User: The target is 50S ribosomal protein L18 from Mesangiospermae.

Target sequence: MATGTSHLLRLLLSCRKITAQVTTSTTNTIIAMASSSEQEFAKLCKAKLNRVPRRRNLWDSKIAYRVGEKLGDRLNEVGVCKVEIDVEEEVNRPVHYRKMVKPLFESVEFKGITVIGAEKLDF

Starting binder: HPRIREYAARLARRFGLSRDQRKLAEYLFKQALYDEDLATHEQWVRYEAQRKGFRDPEEFTRLFMAAVRLLLQ

Predicted complex (target, then binder):
């Protein structure tokens, strides 16, 4: 039983993928991850690579929402119901990324996971 | 990359990977060559090996990443 260790939700963003990871705050141990690069998204990402300019993102807000759903399910599987974000990191992201990742946080919360700090994000 | 199938086959024999597990290993090799931070990718490989029930996920991950480094040379 955890004795006060917090769980950190961190988003790793690039034009090619979005990856969400949840770690323990003290040991940086990964307890759950989800990524737009998982095999079930491969067909969608391939289609975008063939049809969009190379500098555009291979993922969008719909994919971000689905990544959050997977993360939420995996957090429920390990019994974690609360995660915390680094609000400073999130508010300092480029505006287009901040808008695109909002659905990820929403879907994590829809799965019953409290995202501590999400209430401080304005879009 | 022509060596991806070779390395995945070697790992499959050593760790007794199922057909689906071997395909996942090939996919993970392709991702390692594709604009990915190696430290983050190692964490992802370990997570997937554990989640998908690979035998000895830590040893699998160590040997997998050693093969990745050879592919990147």
């Amino acid at each position: 039983m955890a004795t006060g260790t917090s769980h950190l939700l961190r988003l790793l963003l690039s034009c090619r993928k979005i990856t969400a990871q949840v770690t323990t705050s003290t040991t940086n141990t990964i307890i759950a991850m989800a990524s737009s690069s998982e095999q079930e998204f491969a067909k969608l990402c391939k289609a975008k690579l063939n049809r969009v300019p190379r500098r555009r993102n291979l993922w969008d807000s719909k994919i971000a929402y689905r990544v959050g759903e997977k993360l939420g399910d995996r957090l429920n599987e390990v019994g974690v119901c609360k995660v915390e974000i680094d609000v400073e990191e999130e508010v300092n992201r480029p505006v287009h990324y901040r808008k695109m990742v909002k659905p990820l946080f929403e879907s994590v919360e829809f799965k019953g996971i409290t995202v501590i700090g999400a209430e401080k994000l304005d879009f | 990359h022509p060596r991806i199938r070779e390395y995945a086959a070697r790992l499959a024999r050593r760790f007794g990977l199922s057909r689906d597990q071997r395909k996942l290993a090939e996919y993970l090799f392709k991702q390692a060559l594709y604009d990915e931070d190696l430290a983050t990718h190692e964490q992802w490989v370990r997570y997937e090996a554990q989640r998908k029930g690979f035998r000895d996920p830590e040893e699998f991950t160590r040997l997998f990443m050693a093969a990745v480094r050879l592919l990147l040379q």

Advisor: All structures and binding outcomes here are computed predictions, and none comes from an experiment.

User: What do Y27M and R51Y do together in the binder?

Advisor: Predicted binding is unchanged, so the starting design remains the incumbent. In helix 2, Met27 still touches target Gln39 but loses Tyr27's hydrogen bond to the target's Ser37 backbone. In helix 3, Tyr51 removes a positive charge near target Arg74 and hydrogen-bonds to target Glu77. The effects may cancel.

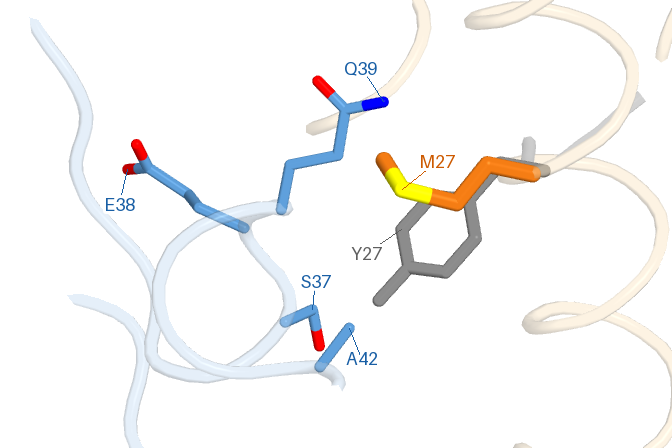
Y27M near target Ser37, Gln39 and Ala42, with the old side chain gray, the new one orange and target residues blue. Here and below, any dashes link polar atoms that lie close in one sampled model; the text follows the consensus of the predictions, so the two can differ.

User: What about Y47F?

Advisor: Predicted affinity decreases. Binder Tyr47, in helix 3, lies against target Ala32 and Met33, whereas the variant has no reliable docked arrangement. Only the hydroxyl is removed, which suggests it matters, though no hydrogen bond accounts for that.

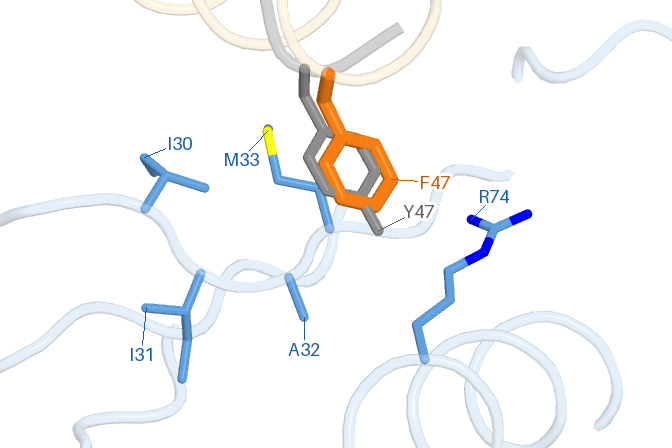
Y47F beside target Ala32, Met33 and Arg74.

User: And Y34V with R51W?

Advisor: This variant scores below the incumbent. Binder Tyr34, in helix 2, originally grazes target Arg16, and binder Arg51 sits near target Arg74. The mutated binder cannot be placed confidently, and neither mutation can be singled out.

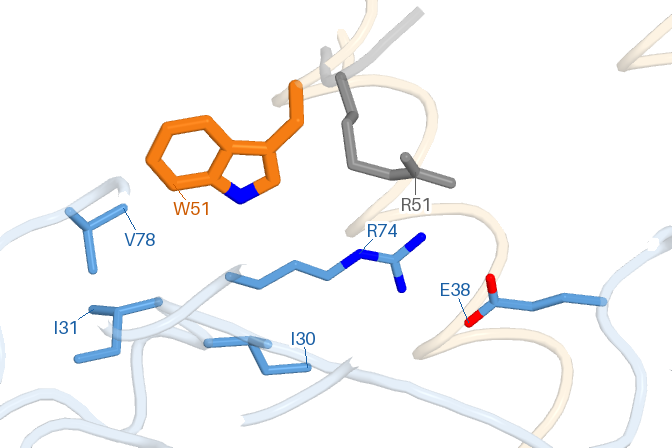
R51W with target Ile30, Glu38 and Arg74.

User: How does E36F fare?

Advisor: Predicted binding stays level. Neither glutamate nor phenylalanine at this loop position makes lasting contact with the target, so the ring apparently finds nothing to rest on.

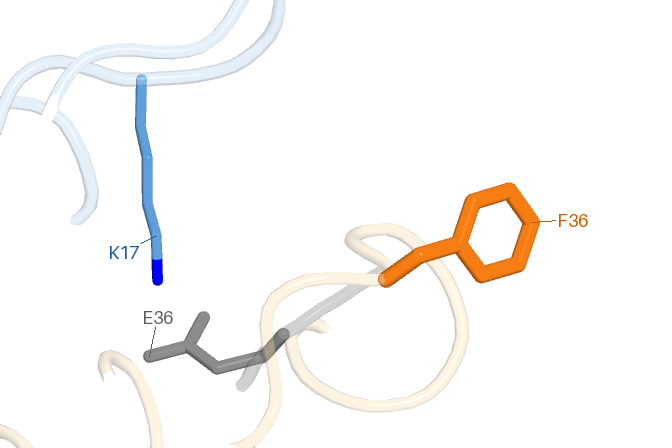
E36F near target Lys17.

User: What happens with Q31R?

Advisor: It scores alongside the incumbent. In helix 2, Arg31 keeps Gln31's hydrogen bond to target Ser37, while a bond to the target backbone moves from Ser37 to Arg16. Binder Asp35 and Thr40 gain packing, but without a net predicted benefit.

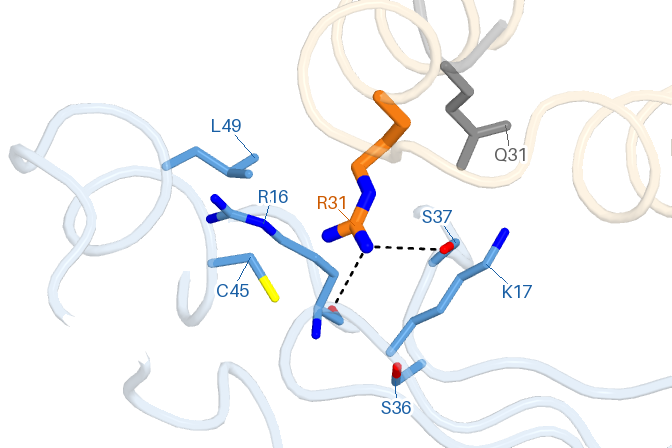
Q31R beside target Arg16, Lys17 and Ser37.

User: What of Y34D plus R51N?

Advisor: Predicted binding is reduced. Short polar side chains replace the tyrosine near target Arg16 and the arginine near target Arg74. The resulting complex is too uncertain to reveal new contacts.

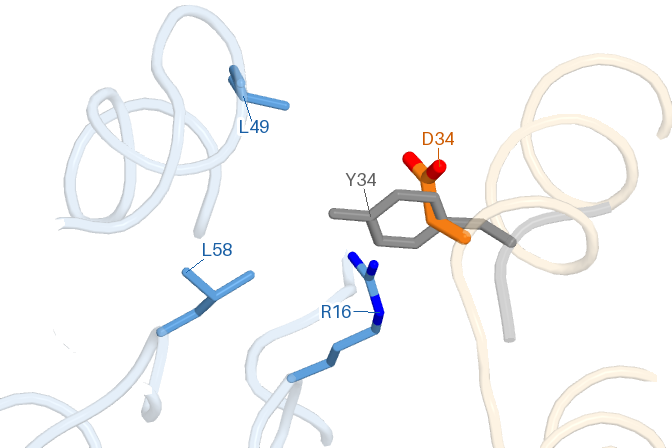
Y34D with target Arg16, Leu49 and Leu58.

User: And R51D alone?

Advisor: The predicted loss is large. Reversing the charge near target Arg74 looks attractive, yet no dependable binding mode emerges. The target's Glu38 and Glu77 are also nearby, so this patch may suit a long positive side chain better than a short acidic one.

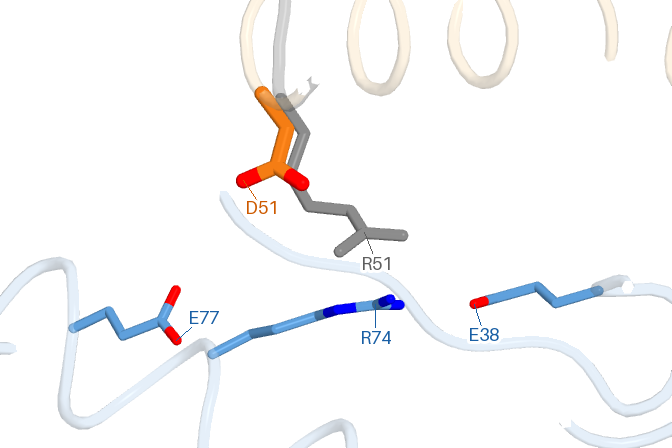
R51D among target Glu38, Arg74 and Glu77.

User: What does K23N do?

Advisor: Predicted affinity holds steady. Lysine and asparagine at this helix 2 position both merely brush target Gln39, which suggests a peripheral site.

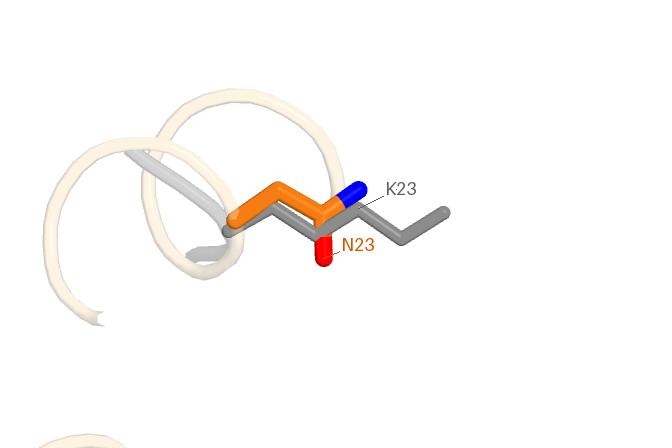
K23N, with no target residue close enough to draw.

User: How about D35E?

Advisor: Predicted binding is unchanged, and the starting design is still the incumbent. In the binder's loop, Asp35 only skims target Arg16, while the longer Glu35 forms a salt bridge with target Lys17. The cost of shedding water may offset that attraction.

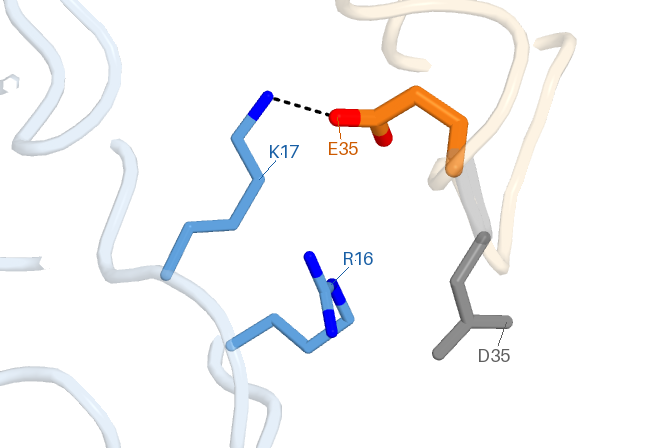
D35E near target Arg16 and Lys17.

User: What comes of W44L?

Advisor: Predicted binding is improved, making this variant the incumbent. In helix 3, Leu44 keeps Trp44's packing against target Met33, Ser35 and Glu38, giving up target Ala34. Binder Tyr27 gains a hydrogen bond to the target's Glu38 backbone, and binder Gln43 gains one to target Gln21. The smaller hydrophobic side chain probably lets both helices settle more snugly.

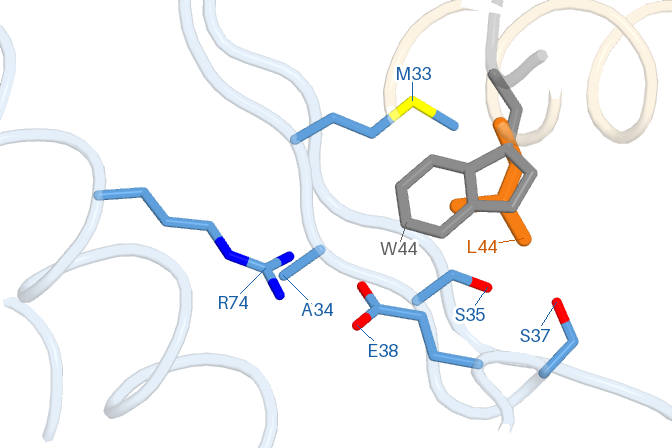
W44L against target Met33, Ser35 and Glu38.

User: And E36D on that background?

Advisor: Predicted affinity increases greatly, and the mutation joins W44L in the incumbent. Binder Glu36 has no stable partner, but Asp36 hydrogen-bonds to target Ser14 and the backbone of target Cys15 and Arg16, also resting against that arginine. Being one methylene shorter seems to position the carboxylate for bonds that glutamate misses and phenylalanine cannot make.

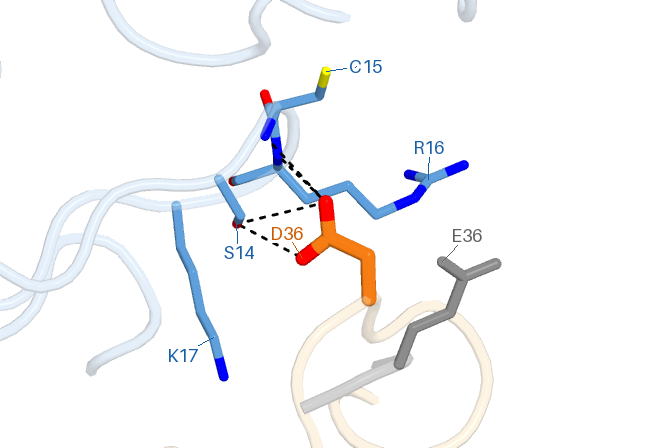
E36D beside target Ser14, Cys15 and Arg16.

User: What about L24V with H41F?

Advisor: The pair scores far below the incumbent. In helix 2, Val24 retains little of Leu24's contact with target Gln39. In helix 3, Phe41 hardly reaches target Lys17, just like His41. Binder Tyr27 loses its bonds to the target backbone, a plausible cause that cannot be assigned to either mutation.

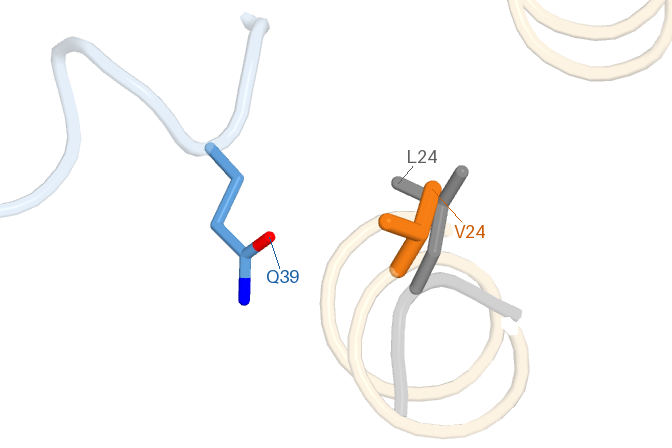
L24V near target Gln39.

User: How do Y47W and R51Q fare?

Advisor: They bring a predicted loss. Binder Trp47 keeps the tyrosine's partners and adds target Ile30, but binder Gln51 has no consistent contact where arginine lay near target Arg74. Binder Leu24 also leaves target Gln39. The bulkier ring, the missing arginine or both could be responsible.

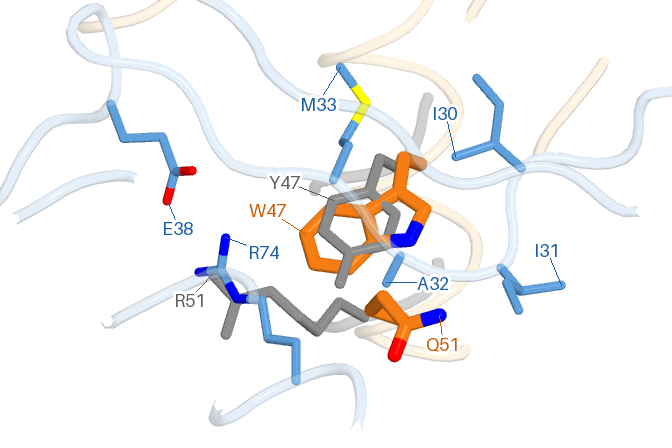
Y47W and R51Q with target Ile30, Ala32, Met33 and Arg74.

User: And D35I with Y47M?

Advisor: Predicted binding is sharply reduced. In the incumbent, Asp35 now forms a salt bridge with target Lys17, and Tyr47 rests on target Ala32, Met33 and Arg74. The variant removes both the charge and the ring and has no trustworthy placement, so their shares are unknown.

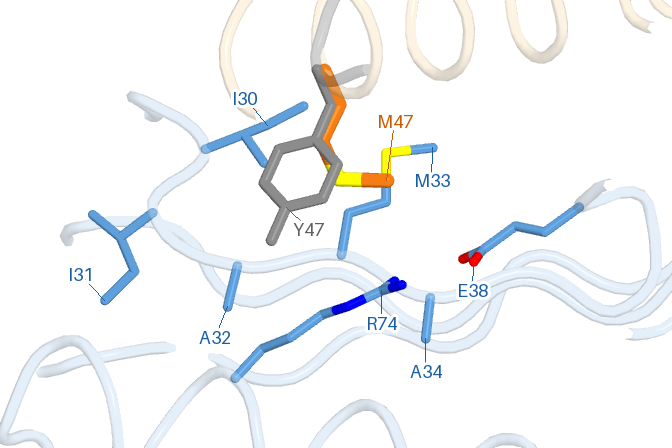
Y47M, overlaid on the earlier design's pose, near target Ala32, Met33 and Arg74.

User: What do P2H and L28Y do?

Advisor: They give a predicted gain, and both enter the incumbent. Binder position 2, in helix 1, makes no sustained target contact either way. In helix 2, Tyr28 reaches target Glu38, where Leu28 has no regular partner. That added packing is a plausible explanation, but neither mutation is seen alone.

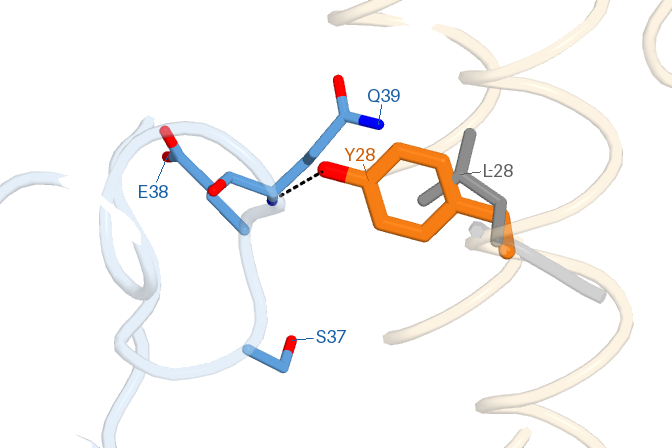
L28Y beside target Ser37, Glu38 and Gln39.

User: What about Y28W with Y34E?

Advisor: Predicted affinity is about the same, so neither is kept. Binder Trp28 loses the contact with target Glu38, while binder Glu34 keeps a backbone hydrogen bond to target Arg16 and adds a salt bridge to it. Elsewhere, binder Glu48 pairs with target Arg74, but binder Leu24 and Tyr27 lose contacts. Gains and losses seem to balance.

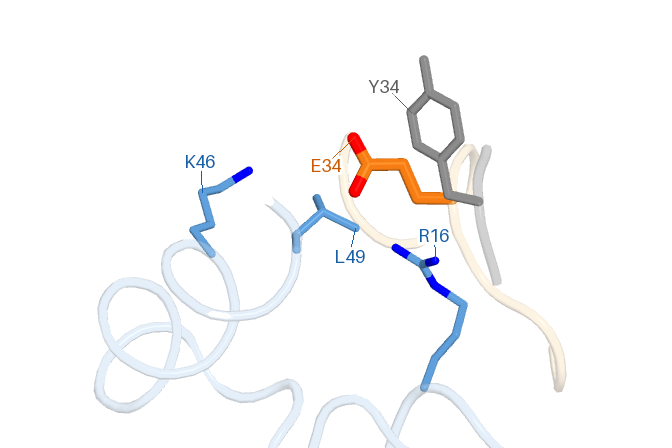
Y34E with target Arg16, Lys46 and Leu49.

User: How does T40E turn out?

Advisor: Predicted affinity decreases steeply. In helix 3, Glu40 keeps Thr40's packing against target Leu12, Lys17 and Thr19, adding a salt bridge to the lysine and a hydrogen bond to the threonine. However, binder Asp36 loses its hold on target Cys15 and Arg16. The longer, charged side chain may displace the loop, sacrificing more valuable bonds than it creates.

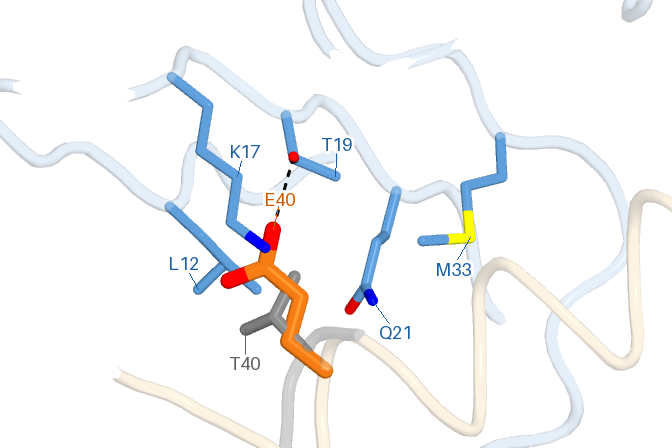
T40E against target Leu12, Lys17 and Thr19.

User: And L24S?

Advisor: Predicted binding is unchanged, and the incumbent stays. Binder Ser24 replaces leucine's packing against target Gln39 with a hydrogen bond, and binder Tyr28 now touches that glutamine too, perhaps compensating for the lost bulk.

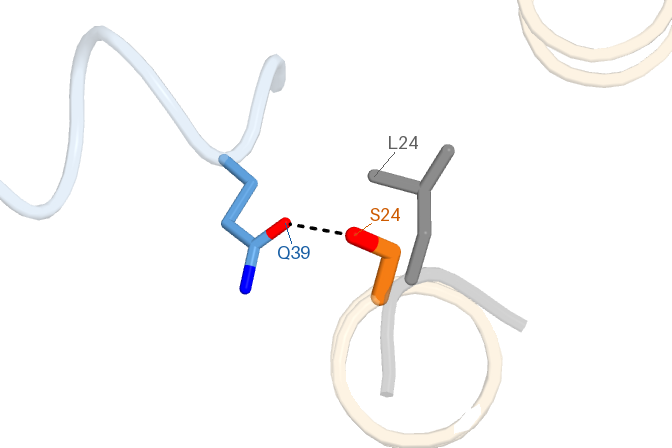
L24S near target Gln39.

User: Which design is best overall?

Advisor: The incumbent carrying P2H, L28Y, E36D and W44L. Its predicted binding is far better than the starting design's, and its interface is modelled with confidence.

Final binder: HHRIREYAARLARRFGLSRDQRKLAEYYFKQALYDDDLATHEQLVRYEAQRKGFRDPEEFTRLFMAAVRLLLQ

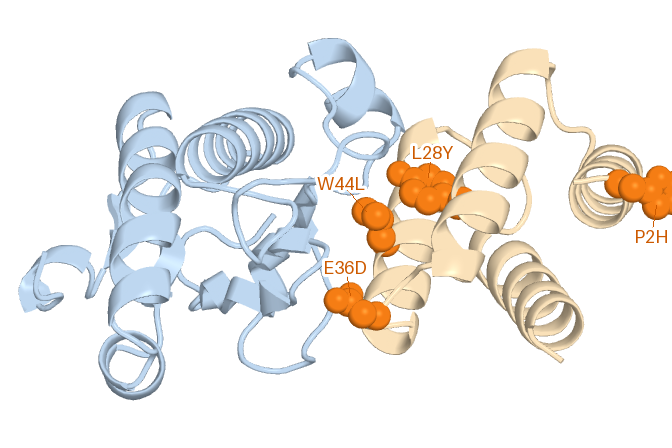
The final complex, with the target pale blue, the binder pale orange and the mutated side chains as orange spheres.

User: What does this target want from a binder?

Advisor: The predictions favor a short carboxylate at binder position 36, bonding to target Ser14 and the backbone of target Cys15 and Arg16. Nearby, they favor a compact threonine at 40, while binder Asp35 pairs with target Lys17.

Along binder helix 3, they prefer leucine to tryptophan at 44 and tyrosine to phenylalanine at 47, both against target Met33, with Gln43 bonding to target Gln21. Binder Arg51 appears worth keeping despite neighboring target Arg74, and in the final model it forms a salt bridge with target Glu77. On binder helix 2, Tyr27 bonds to the backbone of target Ser37 and Glu38, Tyr28 may add useful packing, and position 24 accepts leucine or serine against target Gln39.

The predictions argue against aspartate at binder position 51, glutamate at 40, and mutations that loosen the hold of binder Asp36 on the target backbone. An extra salt bridge is not in itself enough for a predicted gain, and the clearest gains come from smaller side chains that appear to fit better.